Editing a minibinder against a DUF397 protein

The target was a DUF397 domain-containing protein from Actinomycetes.

Target sequence: MLDATDATNGKPTPSPWRRAMACTSASCVEVKFVGEGVQVRDSKDIPGPILSFTKDEWNTFVAGVKNSEFEA

Starting binder: SAARRRRMRKDLRVAARFLARTTKDPRVKRLLEENIDSVIDAVLEDPDKRRRVEEVVENWSAGNIEESMLDLMIILLKAAKEILQ

Folding the sequences together gives this model.
């Protein structure tokens, strides 16, 4: 889901922000891939705080969450 | 219920640790490292933020754990910035 492939094949689309698959609440996480990094925001808080990950930070985050190795 | 509140606090604490490692705002980072529970309390005392956390925790699954964690991190970041104003 969060591992985006360029499906537009070079054709522009209106928004670079992508919603999480199950957006069923008053706030929905959106993700944008910027260069090799990732930005994250709440679609209902715009303008608002943005989380920024470098490529390495994002990969570490995803691996940690999936492995449950970030269990404190 | 008390069990639900304990689960929400546990999940928020994990998300706050991810946020502290990731945030580029040194004031937010310090706040989370020194006063994590104050930020969590601010989230749970705000009815709108609490309701959002409840939804995330109730829908938590292996298929959406990344999205769920990011949701919690964003909610915490907003609360932290409000405290710092």
């Amino acid at each position: 889901m969060l591992d985006a492939t360029d499906a537009t094949n070079g054709k522009p689309t209106p928004s670079p922000w992508r919603r999480a698959m199950a957006c069923t609440s008053a706030s929905c996480v959106e993700v944008k891939f910027v260069g090799e990094g990732v930005q994250v925001r709440d679609s209902k808080d715009i303008p608002g705080p943005i989380l920024s990950f470098t490529k390495d930070e994002w990969n570490t985050f995803v691996a940690g969450v999936k492995n449950s190795e970030f269990e404190a | 219920s008390a069990a639900r509140r304990r689960r929400m606090r546990k999940d928020l604490r994990v998300a706050a640790r991810f946020l502290a490692r990731t945030t580029k705002d040194p004031r937010v980072k310090r706040l989370l490292e020194e006063n994590i529970d104050s930020v969590i309390d601010a989230v749970l005392e705000d009815p709108d933020k609490r309701r959002r956390v409840e939804e995330v925790v109730e829908n938590w699954s292996a298929g959406n754990i990344e999205e769920s964690m990011l949701d919690l991190m964003i909610i915490l970041l907003k609360a932290a910035k409000e405290i710092l104003q």

All structures and outcomes here were computational predictions of the interface, with no experiment behind them.

Design 1 made Arg52His and Leu70Phe in the starting binder, the initial working design. The predicted effect was strongly negative. Arg52, in helix 4, had touched target Ser27, while Leu70, in helix 5, sat among target Val40, Phe53, Trp58 and Phe61. No reliable pose emerged. A rigid ring may have crowded that hydrophobic pocket, but the edits were not tested separately.

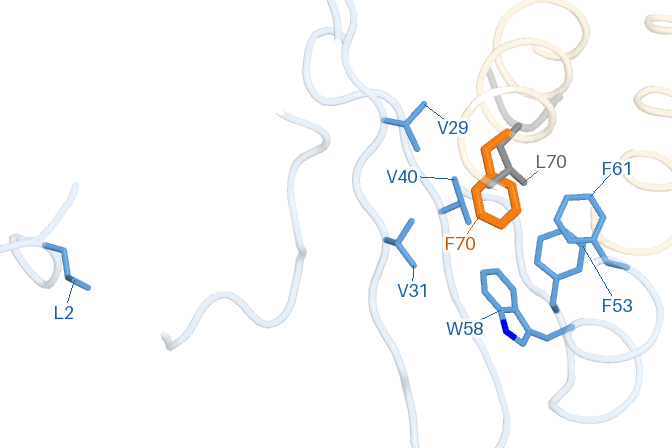
Leu70Phe near target Val40, Phe53, Trp58 and Phe61, with the old side chain gray, the new one orange and target residues blue. In every panel, a dashed line is a polar contact in that particular model; only those that persist from model to model count as bonds in the text.

Design 2 paired Leu70Ile with Lys81Glu, with a negative predicted effect and an uncertain pose. Isoleucine branches closer to the backbone than leucine and may have fitted the same pocket less well. Replacing Lys81, which had rested against target Pro49, could also have contributed.

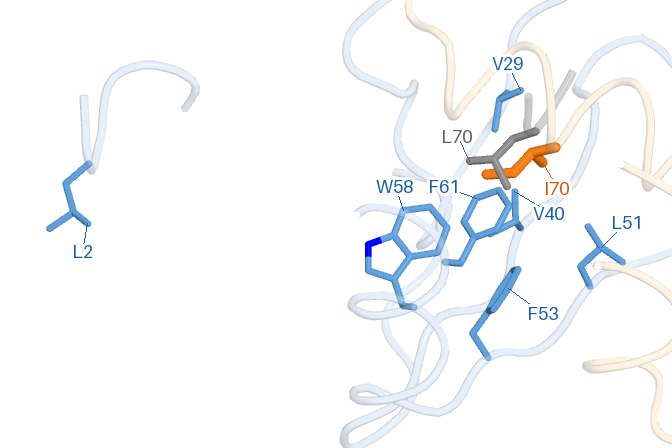
Leu70Ile among target Val40, Phe53, Trp58 and Phe61.

Design 3 carried Ile74Leu alone. Its predicted effect was positive, and it became the working design. Both side chains lay against target Val40, Arg41, Asp42 and Leu51, and helix 5 actually lost some packing farther along, so the contacts did not explain the gain. Leucine's shape or greater preference for helices may have helped.

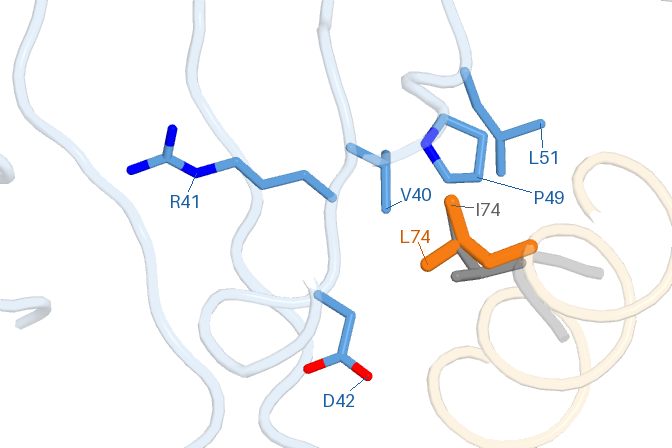
Ile74Leu beside target Val40, Arg41, Asp42 and Leu51.

For design 4, Asp71Lys with Leu74Lys, the predicted effect was strongly negative. Asp71 had hydrogen-bonded to target Ser27 and touched target Val29. Although target Asp42 offered an opposite charge nearby, the binder could not be placed with confidence. Burying a charge where Leu74 had met hydrophobic side chains was a plausible cost.

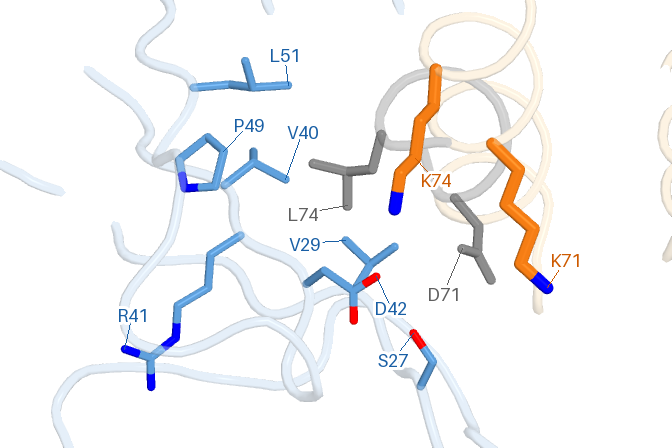
Asp71Lys and Leu74Lys near target Ser27, Val29, Val40 and Asp42.

Design 5 combined Arg52Trp and Leu74Phe, for a strongly negative predicted effect. In the working design, Arg52 touched target Ala26 and formed a salt bridge with target Asp42. Tryptophan could not keep that bridge, and phenylalanine may have been too bulky at 74, though there was no dependable pose to check.

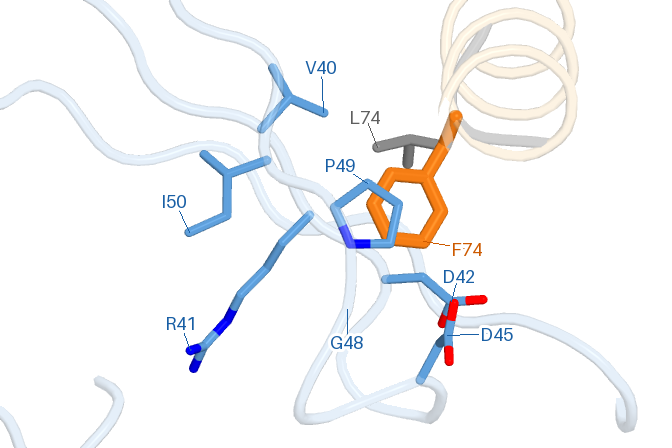
Leu74Phe overlaid on the earlier design's pose, near target Val40, Arg41 and Asp42.

Design 6 introduced Phe18Tyr, Glu55Gln and Met73Trp. The predicted effect was strongly negative, with no convincing pose. Phe18, in helix 1, had covered target Phe61, Gly64 and Val65, Glu55 had met target Thr24 and Ala26, and Met73 had lain against target Leu51 and Phe61. Swapping flexible methionine for a large indole may have obstructed packing.

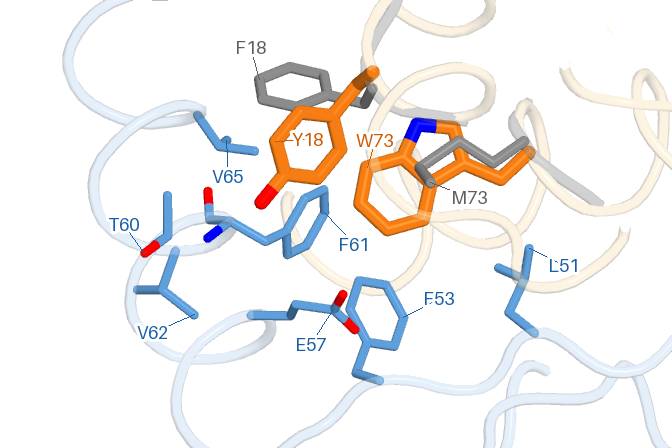
Phe18Tyr and Met73Trp overlaid on the earlier design's pose, near target Leu51, Phe61 and Val65.

Lys24Ala and Lys78Ile made up design 7, whose predicted effect was strongly negative. Lys24, in a binder loop, had hydrogen-bonded to the backbone of target Ser52 and paired with target Glu57. Lys78 had paired with target Asp45. Neither replacement could form a salt bridge, which may be why no clear binding mode remained.

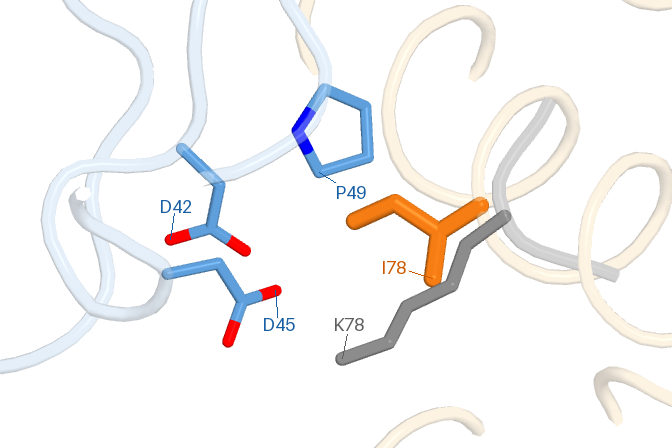
Lys78Ile near target Asp42, Asp45 and Pro49.

Design 8 made Arg52Glu, Asp71Ala and Leu77Ala. The predicted effect was about neutral, so the edits were not kept. Glu52 still met target Ala26 and Ala77 still met target Pro49, while Ala71 only grazed target Met21 and Val29. The salt bridge to target Asp42 and hydrogen bond to target Ser27 disappeared, perhaps offset by relief of the repulsion between binder Asp71 and target Asp42.

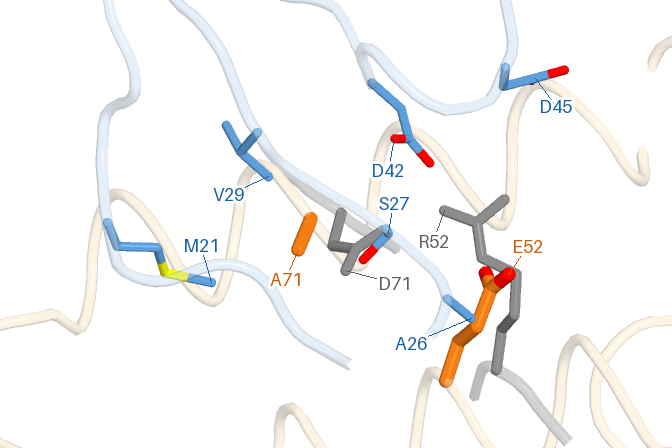
Arg52Glu and Asp71Ala near target Ala26, Ser27, Val29 and Asp42.

Design 9, Phe18Glu alone, had a strongly negative predicted effect and no trustworthy pose. The edit put a carboxylate where a ring had covered target Phe61 and Val65, probably sacrificing hydrophobic packing without giving the charge a partner.

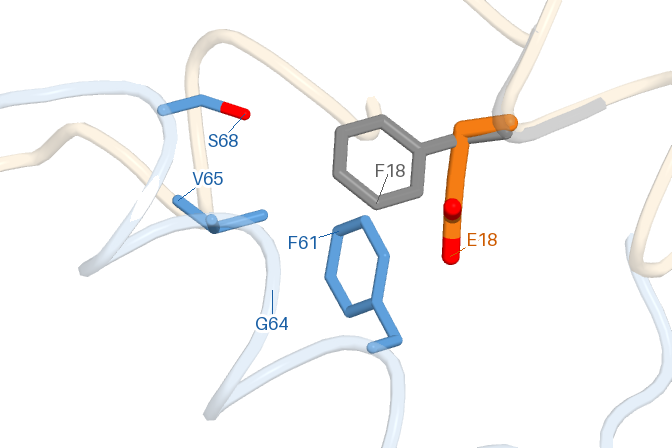
Phe18Glu overlaid on the earlier design's pose, near target Phe61, Gly64 and Val65.

In design 10, Glu66Met, the predicted effect was roughly neutral. The glutamate, early in helix 5, had only skimmed the target's helix, whereas methionine settled against target Trp58, Phe61 and Val62. The chemistry looked suitable, but extra contact alone brought no gain, and the working design stood.

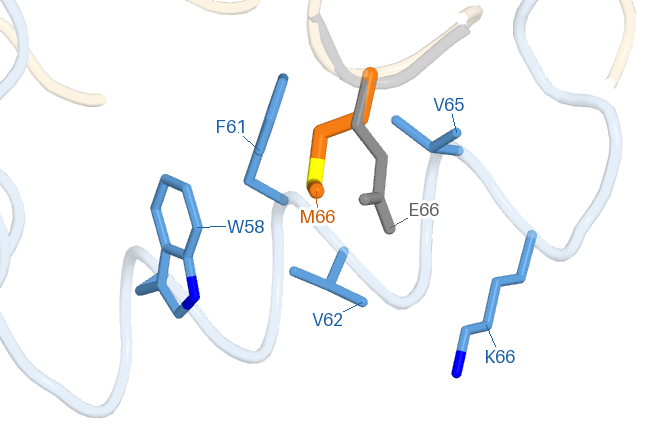
Glu66Met beside target Trp58, Phe61 and Val62.

Design 11 brought together Phe18Tyr, Ala62Phe and Lys78Arg, and the predicted effect was negative. Tyr18 stayed against target Phe61 and added hydrogen bonds to the backbone of target Gly64 and Val65. Arg78 preserved the bridge to target Asp45, and Phe62 found no stable partner where alanine had brushed target Glu69. These contacts left the decline unexplained.

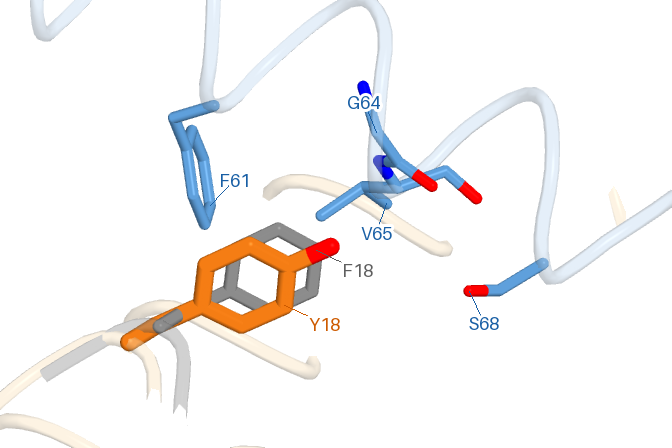
Phe18Tyr near target Phe61, Gly64 and Val65.

With Phe18His and Glu66Met, design 12 had an essentially neutral predicted effect and was not adopted. Both new side chains met target Phe61, and binder Met73 gained target Phe53. Histidine reached less of the target's helix than phenylalanine, but a smaller, more polar ring seemed tolerable in this combination.

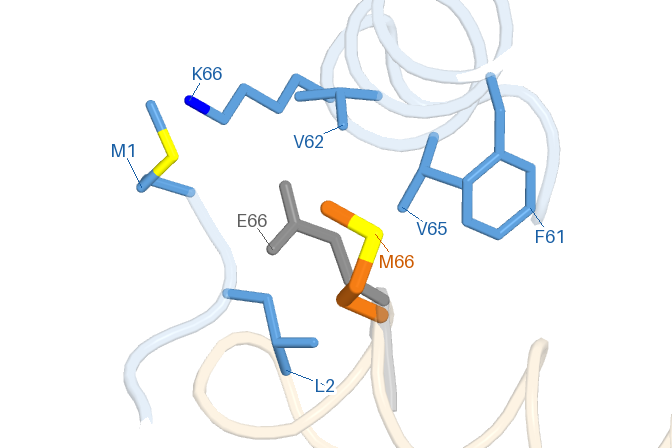
Glu66Met near target Phe61, Val62 and Val65.

Design 13 carried Lys10Leu and Leu74Gln. The predicted effect was strongly negative, and the pose was unresolved. Lys10 had scarcely reached target Ala72, making position 74 the likelier cause. Glutamine is near leucine in size, but its polar amide would be poorly satisfied against target Val40 and Leu51.

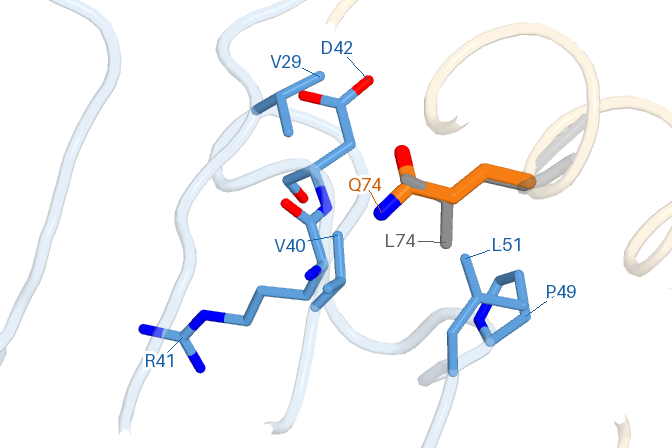
Leu74Gln overlaid on the earlier design's pose, near target Val40, Asp42 and Leu51.

Thr22His was the only edit in design 14, and its predicted effect was about neutral. Threonine, in helix 1, had touched target Phe53, and histidine reached target Phe61 as well. There was apparently room for a ring but no advantage in it, so threonine stayed.

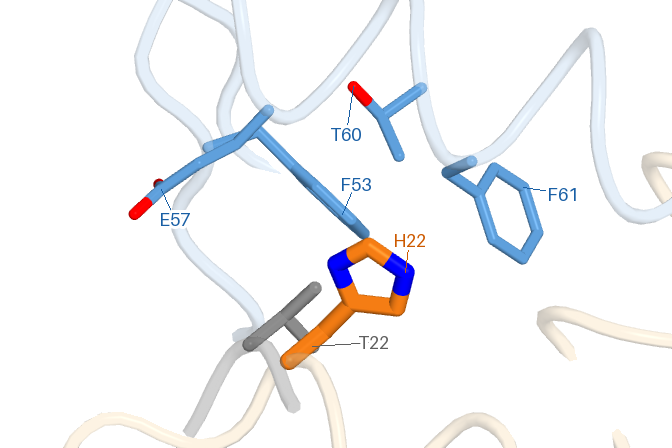
Thr22His beside target Phe53 and Phe61.

Design 15 combined Asp11Lys, Glu66Met and Asp71Ile. The predicted effect was positive, and all three entered the working design. Position 11 had no lasting target contact before or after. Met66 lay against target Trp58, Phe61 and Val62, while Ile71 traded a hydrogen bond for packing against target Ser27, stayed on target Val29 and removed a negative charge near target Asp42. Since Glu66Met alone had been neutral, Ile71 was a plausible contributor, though no design isolated it.

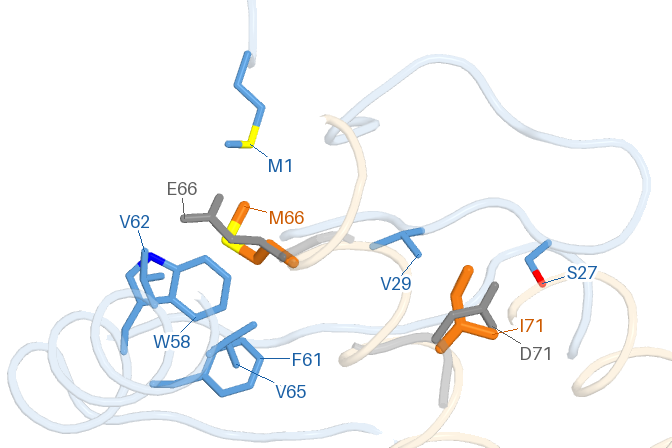
Glu66Met and Asp71Ile near target Ser27, Val29, Trp58 and Phe61.

Design 16 made Phe18Glu and Ile65Lys, with a positive predicted effect, and became the working design. Glu18 kept the ring's contact with target Phe61 and added target Phe70. Position 65 moved from target Val65 to target Glu71, a suitable neighbor for lysine, and binder Arg21 gained target Thr60. Phe18Glu alone had been very damaging, so its effect evidently depended on context. Lys65 or the edits from design 15 may have accommodated the charge by changing how the target's tail lay against the binder.

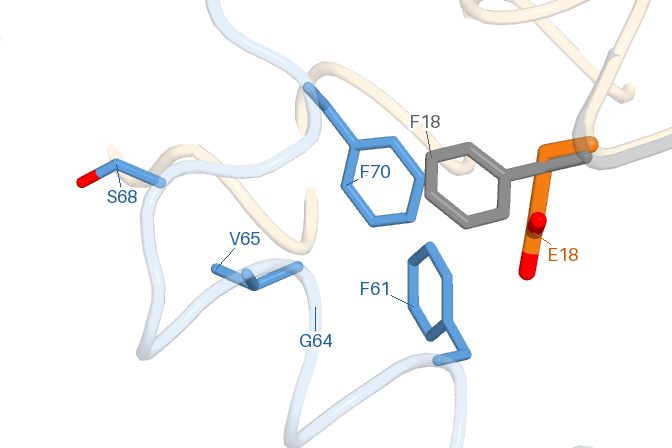
Phe18Glu near target Phe61, Val65 and Phe70.

For design 17, Arg4Lys, Lys10Arg and Ser61Glu, the predicted effect was close to neutral, and none was retained. Binder positions 4 and 61 had no consistent target contact either way, and position 10 still only grazed target Ala72. Elsewhere, Lys65 gained a salt bridge to target Glu71, while Arg21 and Leu74 lost touch with target Thr60 and Val40, respectively.

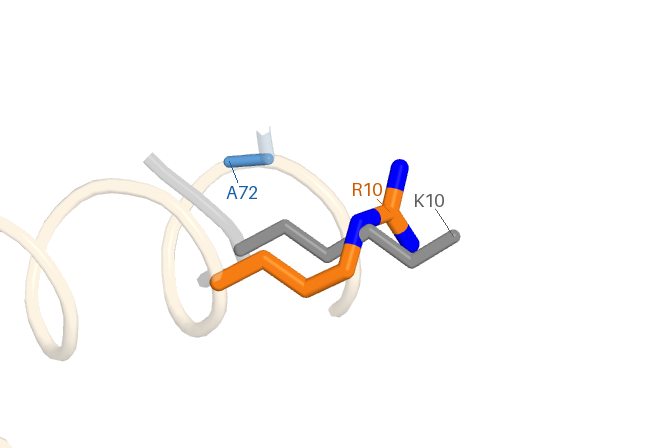
Lys10Arg near target Ala72.

Design 18 paired Glu18Ala with Trp60Phe. Here the predicted effect was negative. Alanine no longer reached target Phe61 or Phe70, and phenylalanine lacked the indole NH through which binder Trp60 could hydrogen-bond to target Glu71. Binder Arg21 also lost target Thr60. Either edit could have been responsible.

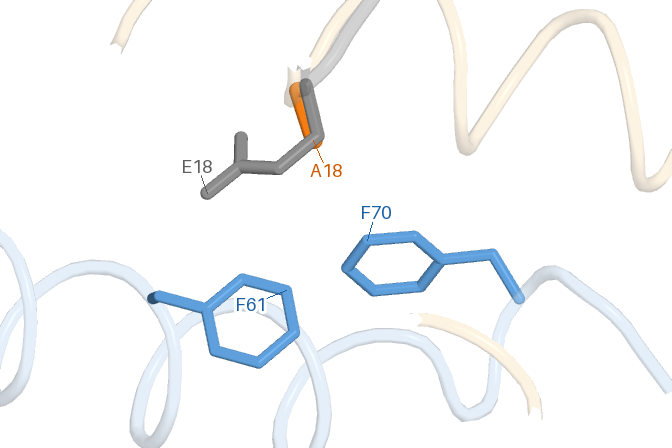
Glu18Ala near target Phe61 and Phe70.

The best overall was design 16, carrying Asp11Lys, Phe18Glu, Ile65Lys, Glu66Met, Asp71Ile and Ile74Leu. Its interface was confidently modelled and predicted to be far better than the starting one.

Final binder: SAARRRRMRKKLRVAARELARTTKDPRVKRLLEENIDSVIDAVLEDPDKRRRVEEVVENWSAGNKMESMLILMLILLKAAKEILQ

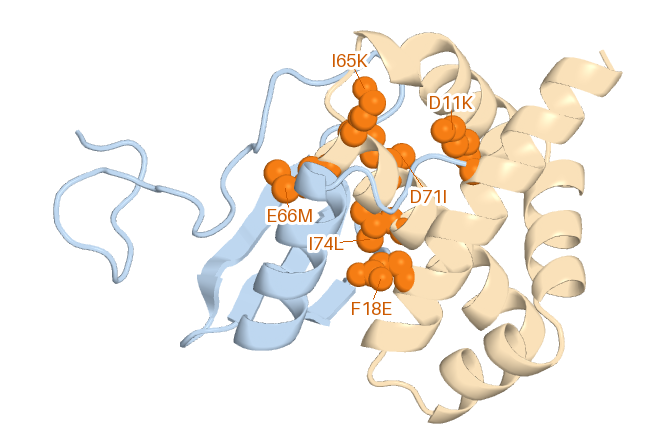
The final complex, with the target pale blue, the binder pale orange and side chains that differ from the start as orange spheres.

The predictions favored a hydrophobic face on binder helix 5, centered on Leu70 against target Val40, Phe53, Trp58 and Phe61, and Leu74 against target Val40 through Asp42 and Leu51. Flexible methionines at 66, 69 and 73 covered the target's aromatic residues, with isoleucine at 71 beside target Val29. Around that core, the favored design placed positive side chains at 24, 52 and 78 opposite target Glu57, Asp42 and Asp45, respectively, although Arg52 was dispensable in one combination. Binder Trp60 and Lys65 met target Glu71.

Position 18 seemed to need a side chain long enough to reach target Phe61, with glutamate favored only alongside the other retained edits. The predictions argued against phenylalanine or isoleucine at 70, charged, polar or aromatic residues at 74, tryptophan at 73, and removing both lysines at 24 and 78, though each of those warnings came from designs with more than one edit.